Designing a Minibinder for an AraC-Family Regulator

How does a small helical protein hold on to a surface that mixes oily side chains with polar and charged ones? Covering nonpolar groups is generally favorable, but any polar group covered along with them loses its water and needs a new partner. That is the problem posed by this site on an AraC-family transcriptional regulator from an unclassified Imperialibacter.

The target sequence: MEQKYQIQIKGMVCDRCILFVKTKLEQMGFIVQKISLGSVRINKSLTPAEQSQLEEILSEADLQVISSRQHKLISQVKSVIHQALESNYHYGAPMKFSKQISESLGLNYSSISKLFSEHEGITLEQYFISIRIEKVKNLLTSSTLSATEIAYMTGYSSVNHMSHQFKEHQGHAPTFFRKAIPEMLNATCS

The starting binder, 66 residues long: SYERIKAEVAQMSDAELKREFARLYAELQERLKNPNPSPEDAARREELRDYLWAIMEILAERARQQ

Here is the predicted structure of the unmutated complex.
């Protein structure tokens, strides 16, 4: 019921876009019950003709309707990634990203990856790397763990792999930031 | 959000940032002594990490402009 009345809109990222969408839906005869960045809820479902009309209108502003099924699948992929990285806090074997996702969703990885890229604008691998790098950043600020311990806790195959990928993402190797923390703490001792 | 934290941090001088870093770092280390955080404490720990990282990023950026 709620999914029939809720529309996900890619590209609705500013107040001007919100006003545009609200105005156009009201002109089509709908009551906008709630609208925020990326999402709008209306009082009744769209007929196929109304959906085609809305899609055409939104394309004028570089906005796209996202199906609720595709949105749900993308959310599930992100959830699997976060859960997998959280469960890999123990010293252990490196995690296989693609295997975890296909097993958790029961779908072909190639199909999931294509859908993700089409709707997120970045690859699934890039998204996974970004979340993994966030975890490395958290461990750098939350602990005195060695680079080796951090690499194992975050599922990297080696310290060198972690350092290279981290530097590509953050501009510096983890050791740069590890050294910066004591310097900042010592600056307050004067 | 992280964007709001970055905007707040960008308003501070290098000296203010370093003092704030030390204060927030100490709070985080104290909280981490408890291995079983409440949901509220876990959320505060994440907020502290965001501040610490934003401070390190802005100071590193300012140093490159020297």
């Amino acid at each position: 019921m709620e999914q029939k009345y809720q529309i996900q809109i890619k590209g609705m990222v500013c107040d001007r876009c919100i006003l545009f969408v609200k105005t156009k839906l009201e002109q089509m005869g709908f009551i906008v019950q709630k609208i925020s960045l990326g999402s709008v809820r209306i009082n009744k479902s769209l007929t196929p003709a109304e959906q085609s009309q809305l899609e055409e209108i939104l394309s004028e502003a570089d906005l796209q309707v996202i199906s609720s099924r595709q949105h749900k699948l993308i959310s599930q992929v992100k959830s699997v990634i976060h859960q997998a990285l959280e469960s890999n806090y123990h010293y252990g074997a490196p995690m296989k990203f693609s295997k975890q996702i296909s097993e958790s969703l029961g779908l072909n990885y190639s199909s999931i990856s294509k859908l993700f890229s089409e709707h997120e604008g970045i690859t699934l691998e890039q998204y996974f790397i970004s979340i993994r790098i966030e975890k490395v950043k958290n461990l750098l600020t939350s602990s005195t763990l060695s680079a080796t311990e951090i690499a194992y806790m975050t599922g990297y195959s080696s310290v060198n792999h972690m350092s290279h990928q981290f530097k590509e993402h953050q501009g510096h190797a983890p050791t740069f930031f590890r050294k910066a923390i004591p310097e900042m703490l010592n600056a307050t001792c004067s | 959000s992280y964007e709001r934290i970055k905007a707040e941090v960008a308003q501070m001088s290098d000296a203010e940032l370093k003092r704030e870093f030390a204060r927030l770092y100490a709070e985080l280390q104290e909280r981490l002594k408890n291995p079983n955080p409440s949901p509220e404490d876990a959320a505060r720990r994440e907020e502290l990490r965001d501040y610490l990282w934003a401070i390190m990023e802005i100071l590193a950026e300012r140093a490159r402009q020297q």

Every structure and binding effect described here is a computed prediction, and none has been measured in a laboratory.

The binder initially meets the target through its second and third helices. Residues numbered up to 66 below belong to the binder, and those with higher numbers belong to the target. Each mutant is made from the best design so far, called the baseline, and compared with it.

1. Can one positive side chain stand in for another in R49K? The mutant is inferior by the score. Arg49, on the binder's third helix, lies against the target's Asn138 and hydrogen-bonds to Ser142, whereas the lysine version has no reliably predicted binding position. Charge alone seems insufficient, perhaps because arginine reaches farther and offers more hydrogen-bond donors.

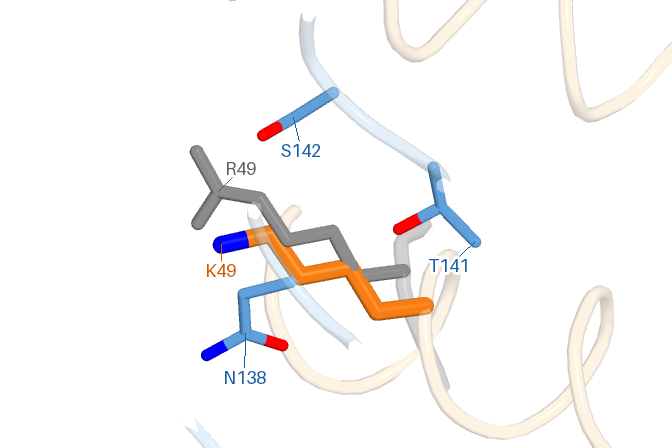
R49K near the target's Asn138, Thr141 and Ser142, with the old side chain in gray, the new one in orange and target residues in blue. Throughout, dashed lines are the polar contacts of just the one model drawn; the description keeps to bonds found in a majority of the models.

2. What happens with F21R+E57Q? By the score, the pair is far inferior. Phe21, on the second helix, nestles against the target's Ile181, Met184 and Leu185, while Glu57, on the third, only grazes Gln170. The mutant cannot be placed with confidence. A charge on that oily patch is the likelier culprit, though the two swaps are not separated here.

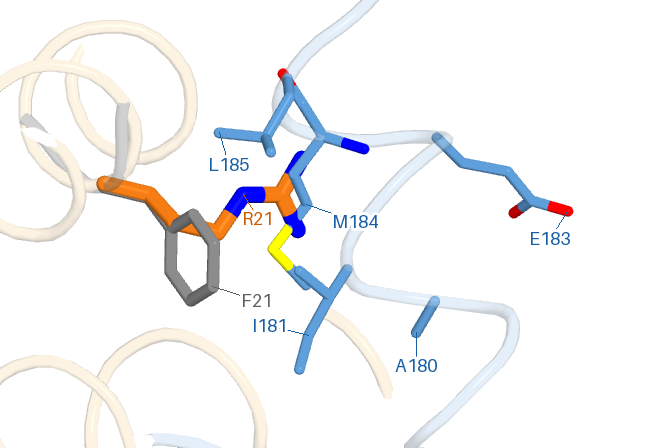
F21R, laid onto the earlier design's pose, beside the target's Ala180, Ile181, Glu183, Met184 and Leu185.

3. How does an aromatic ring fare in L59F? The score is about unchanged, and the baseline stays. Phenylalanine rests on the target's Met184, just as the third helix's Leu59 does. The binder's Lys18 gains contact with that methionine, while Met56 loses it and Leu52 leaves Thr141. The larger side chain appears to redistribute the packing with little net effect.

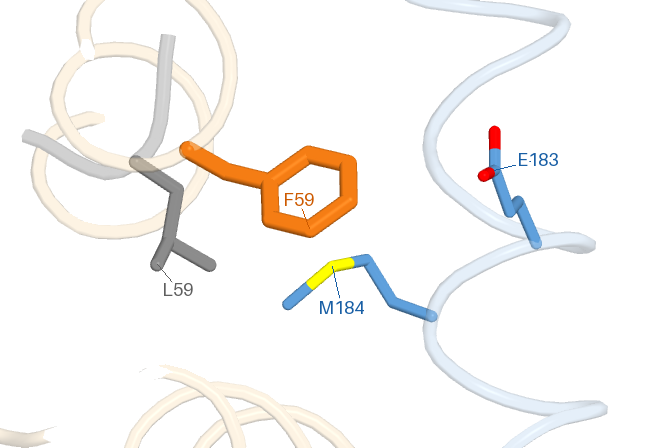
L59F beside the target's Glu183 and Met184.

4. What does reversing a charge do in E46K? This mutant is far superior by the score and becomes the baseline. Neither glutamate nor lysine at this third-helix position touches the target steadily. The only new contact is a hydrogen bond from the binder's Trp53 to the backbone of Lys137, which hardly explains so large a gain. Longer-range electrostatics or an effect on the binder's own helix may contribute.

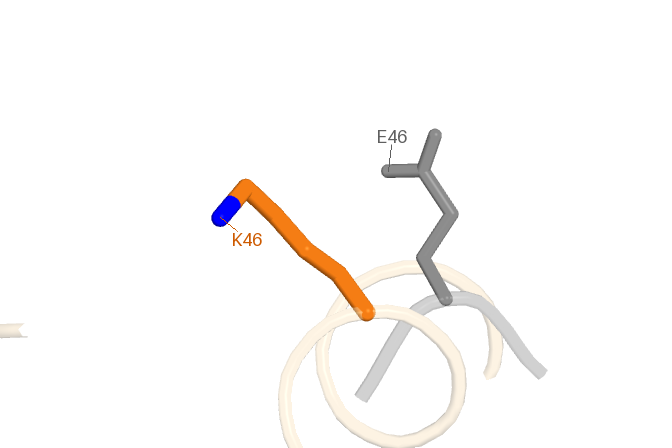
E46K, with no target residue close enough to be drawn.

5. With Lys46 in place, what comes of K18R? It is far inferior by the score. In the baseline, Lys18 on the second helix merely brushes the target's Met184 and Ala187, yet arginine leaves the modelled complex uncertain. Such faint contacts do not account for the loss, and the swap preserves the charge.

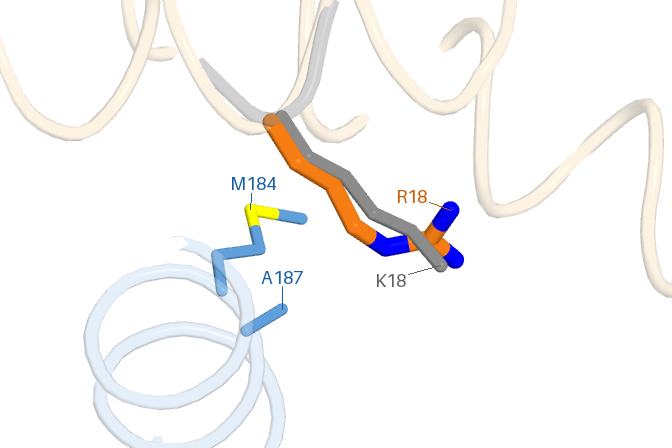
K18R near the target's Met184 and Ala187.

6. How does a flexible side chain compare in L59M? The score is much the same, so leucine stays. Methionine keeps the contact with the target's Met184. Elsewhere, Lys18 meets Met184 and Arg49 bonds to Ser142, while Leu52 leaves Thr141, Met56 leaves Met184 and Trp53 loses its backbone bond. With three nonpolar residues performing alike, position 59 seems indifferent to exact shape.

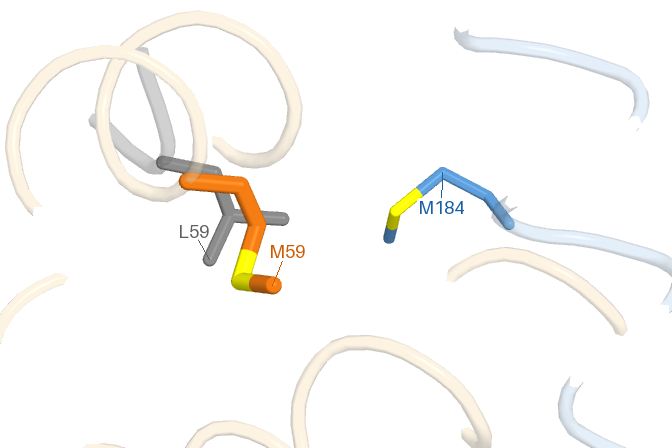
L59M beside the target's Met184.

7. What if a hydrocarbon gives way to an amide, as in L52Q? The result is far inferior by the score. Leu52, on the third helix, touches the target's Thr141, and with glutamine no dependable binding arrangement emerges. Other mutants lose this contact harmlessly, so the trouble is probably the polar group itself, which may disturb the interface or the binder's own packing.

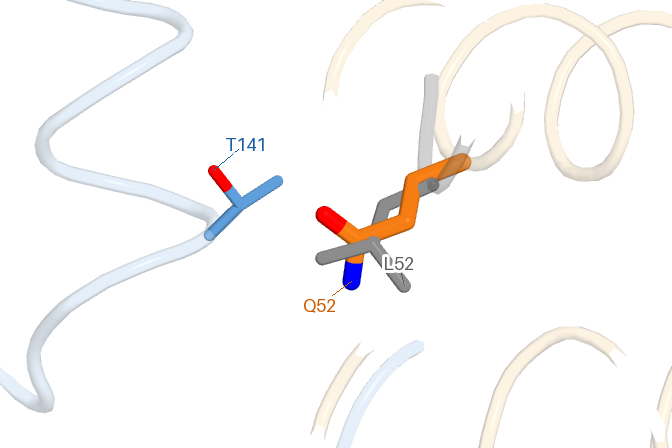
L52Q beside the target's Thr141.

8. And what of M56Q, one helical turn along? By the score it is far inferior. The binder's Met56 lies across the target's Phe177, Ile181 and Met184, and the mutant has no convincing fit. Glutamine is about as long as methionine, which points to polarity: its amide would give up water among side chains that cannot hydrogen-bond to it.

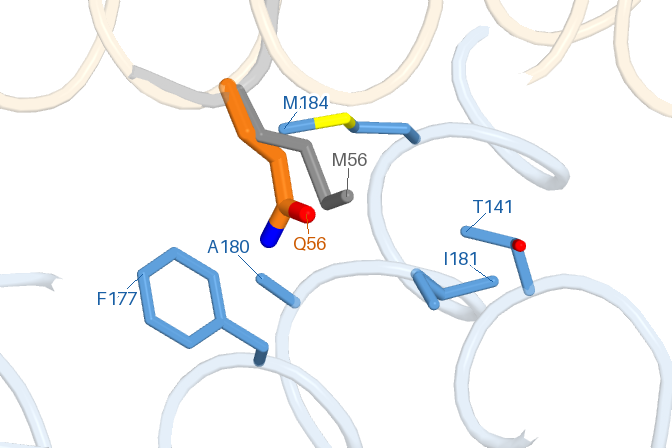
M56Q, laid onto the earlier design's pose, among the target's Thr141, Phe177, Ala180, Ile181 and Met184.

9. What does F21K do as a single swap? The mutant proves far inferior by the score. The phenyl ring that covers the target's Ile181, Met184 and Leu185 is gone, and the prediction no longer settles on a binding mode. Lysine has a greasy stem, but it lacks the ring's broad face and ends in a charge that this patch presumably cannot satisfy.

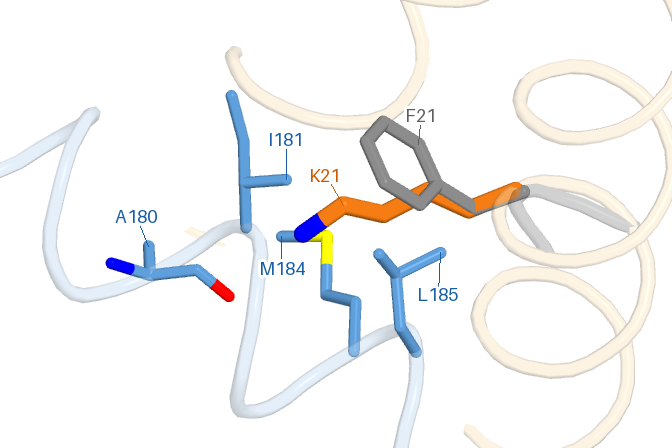
F21K, laid onto the earlier design's pose, near the target's Ala180, Ile181, Met184 and Leu185.

10. How does one aromatic compare with another in W53Y? They come out about level by the score, and tryptophan stays. Trp53, on the third helix, contacts the target's Lys137, Leu140, Thr141, Phe166 and Phe177. Tyrosine keeps the backbone bond to Lys137 but loses Leu140 and Phe166. Nearby, Arg49 bonds to Asn138, Asp50 forms a salt bridge with Lys137, Met56 trades Met184 for Ala180, and Leu52 leaves Thr141. These gains and losses may roughly cancel.

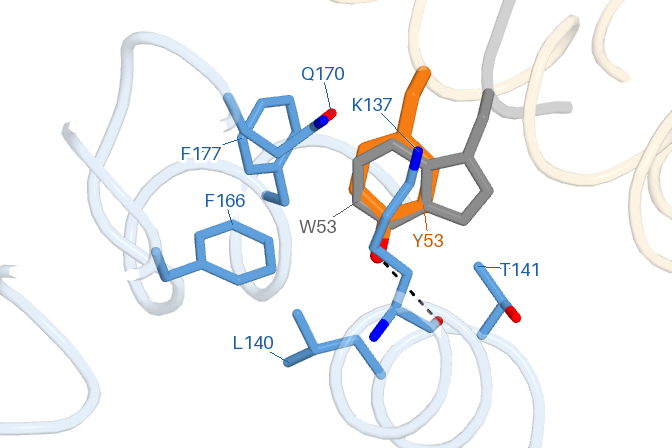
W53Y among the target's Lys137, Leu140, Thr141, Phe166, Gln170 and Phe177.

11. What follows when an amide becomes a hydrocarbon in Q29L? The score marks the mutant as far inferior. Gln29, on the second helix, hydrogen-bonds to the backbone of the target's Thr141. Leucine cannot, and it finds no steady contact. Leu52 also leaves Thr141, Met56 leaves Ile181, and Trp53 loses its backbone bond, suggesting that the glutamine helps hold both helices in position.

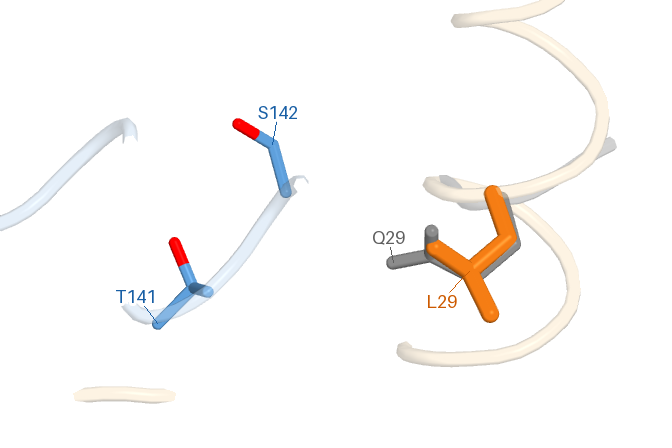
Q29L near the target's Thr141 and Ser142.

12. What about a smaller nonpolar residue, as in F21V? It too is far inferior by the score. Where phenylalanine spans the target's Ile181, Met184 and Leu185, valine yields no trustworthy model of the complex. Unwanted charge therefore cannot be the whole story at position 21. The patch seems to need bulk as well, and valine is also less comfortable in a helix.

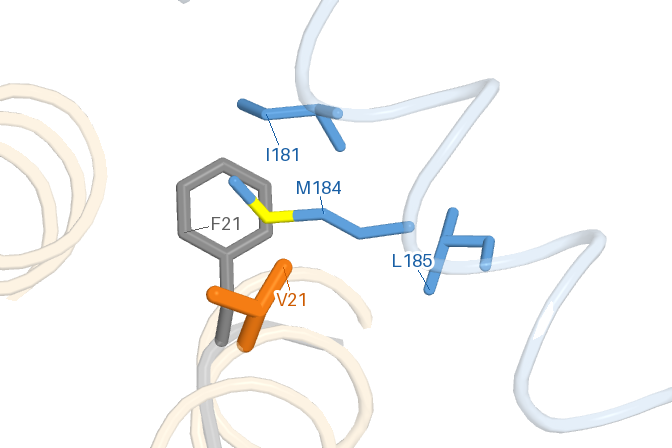
F21V near the target's Ile181, Met184 and Leu185.

13. What do two second-helix swaps, Y25W+L28N, add up to? The score barely moves, and neither is carried forward. Tryptophan keeps tyrosine's contacts with the target's Ile181 and Leu185 and also reaches Thr141. Asparagine replaces leucine's packing against Thr141 with a bond to its backbone, while Leu52 loses touch with it. Each swap could be neutral, or one could offset the other.

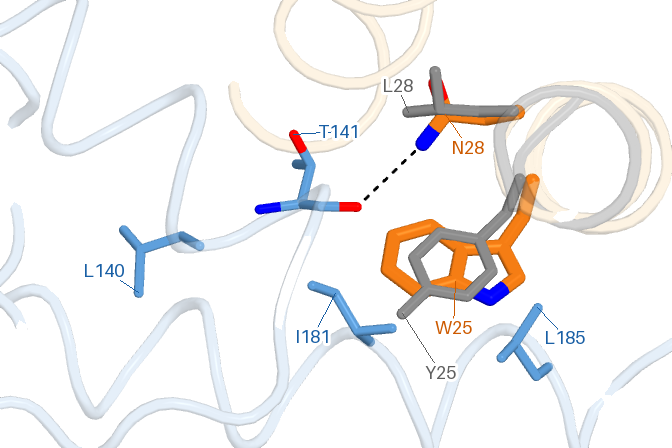
Y25W+L28N near the target's Leu140, Thr141, Ile181 and Leu185.

14. What does shortening a side chain do in L52V? Mutant and baseline are comparable by the score, so leucine remains. Valine only skims the target's Thr141, which leucine presses against, and the binder's Arg49 gains a bond to Asn138. Set beside L52Q, this suggests that nonpolar character matters more than reach at position 52.

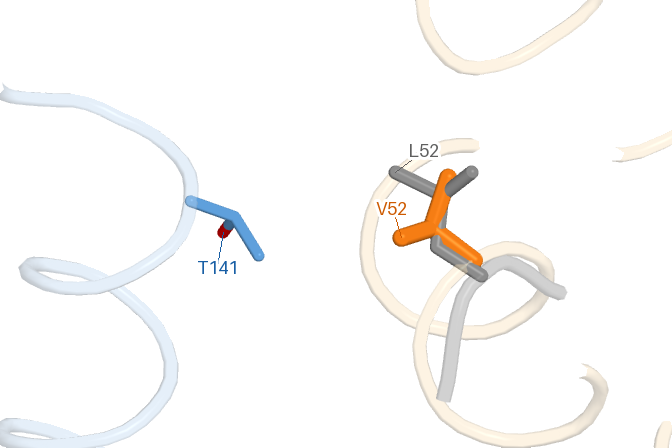
L52V near the target's Thr141.

15. What happens when W53A trims a side chain to a methyl group? By the score, the mutant is far inferior. Tryptophan bonds to the target's Lys137 backbone and packs among Lys137, Leu140, Thr141, Phe166 and Phe177. With alanine, the binder's placement becomes doubtful. Since tyrosine is tolerated, the likely problem is the space left empty without a ring.

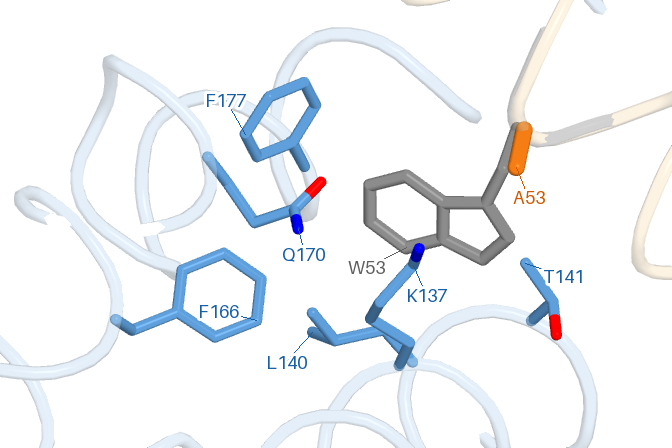
W53A, laid onto the earlier design's pose, among the target's Lys137, Leu140, Thr141, Phe166, Gln170 and Phe177.

16. How does the third helix respond to E57F+R64E? The pair is superior by the score, and both swaps join Lys46 in the baseline. Glu57 scarcely reaches the target's Lys137 and Gln170, whereas phenylalanine packs against Gln170 and Phe177. Glu64 hydrogen-bonds to His172, as arginine does, and Trp53 loses its backbone bond. The added packing is a plausible cause, but neither swap is tested alone.

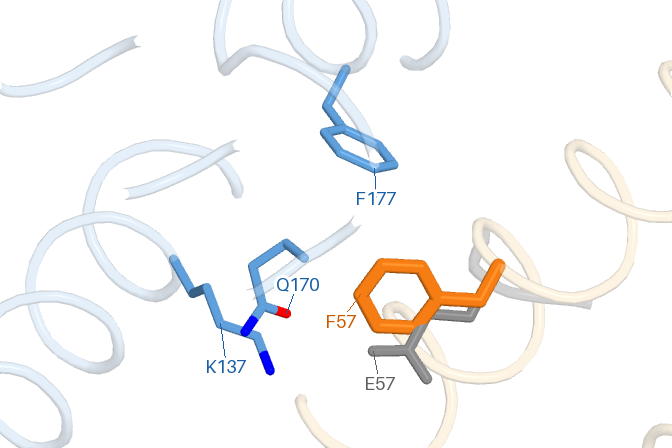
E57F near the target's Lys137, Gln170 and Phe177.

17. What does L32Q do beside a target serine? It is inferior by the score. Leu32, on the second helix, leans on Ser142. Glutamine keeps that contact and adds a hydrogen bond to it, while Arg49 gains one to Asn138. The extra bonds do not explain a loss, but they may fail to repay the cost of taking an amide out of water.

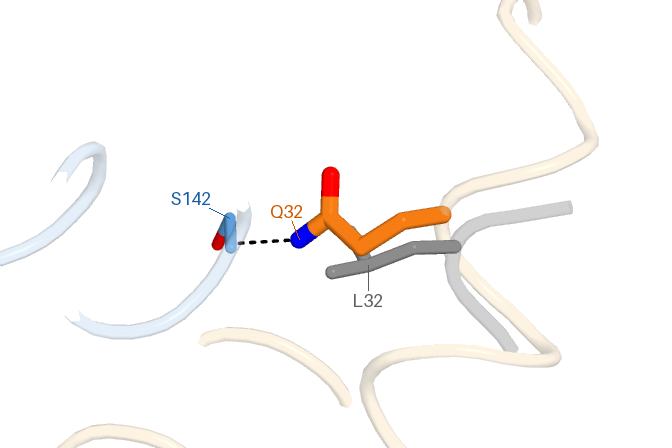
L32Q beside the target's Ser142.

18. How does a plain phenyl ring do in W53F? The mutant is superior by the score and replaces the baseline. Phenylalanine keeps all five of tryptophan's packing partners: Lys137, Leu140, Thr141, Phe166 and Phe177. Tyr2, on the binder's first helix, now touches and bonds to Gln170, and Lys46 reaches Glu134. Meanwhile Leu52 leaves Thr141, Met56 leaves Met184 and Phe57 leaves Gln170. The compact ring may fill the same space while letting the binder settle differently.

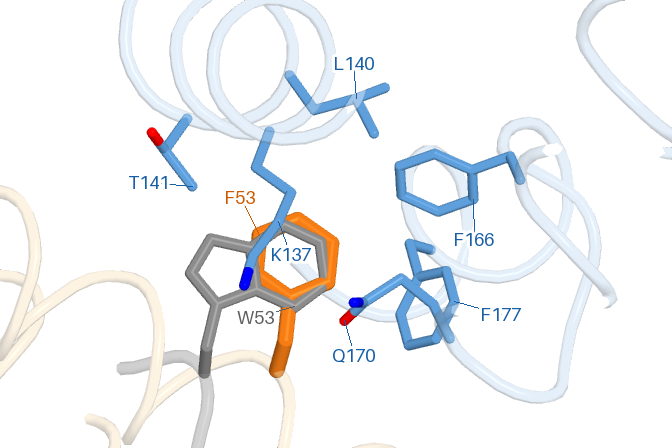
W53F among the target's Lys137, Leu140, Thr141, Phe166, Gln170 and Phe177.

The best design overall carries E46K+W53F+E57F+R64E. It is far superior to the start by the score, and its interface is predicted with confidence.

Its sequence: SYERIKAEVAQMSDAELKREFARLYAELQERLKNPNPSPEDAARRKELRDYLFAIMFILAERAEQQ

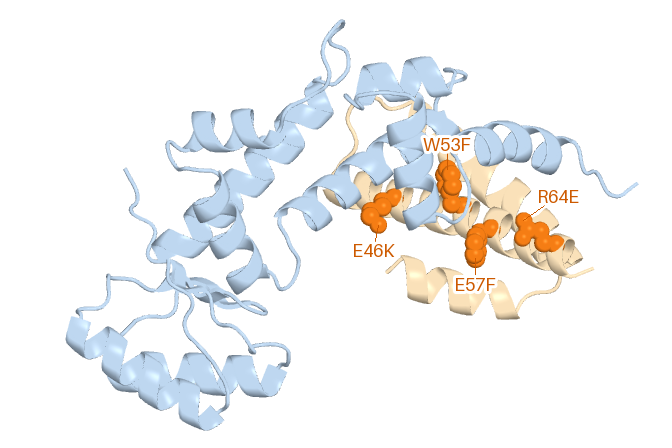
The whole final complex, with the target in pale blue, the binder in pale orange and the side chains that differ from the start as orange spheres.

So what does this target want? The predictions favor a nonpolar center: phenylalanine at binder position 21 over Ile181, Met184 and Leu185, methionine at 56 against Phe177 and Ile181, and an aromatic at 53 among Leu140, Phe166 and Phe177, with phenylalanine doing best. Positions 52 and 59 accept more than one nonpolar shape.

Around that center, they favor Gln29 bonding to the Thr141 backbone, Leu32 against Ser142 and Arg49 beside Asn138. They also favor Lys46, which in the final model forms a salt bridge with Glu134, while the binder's Asp50 pairs with Lys137 but sits near the like charge of Glu134. Phe57, which ends up against Gly171 and His172, is supported only together with Glu64.

The predictions argue against charge at 21, small side chains at 21 or 53, glutamine at 32, 52 or 56, and removing the amide at 29. Even exchanging lysine and arginine is disfavored at 18 and 49.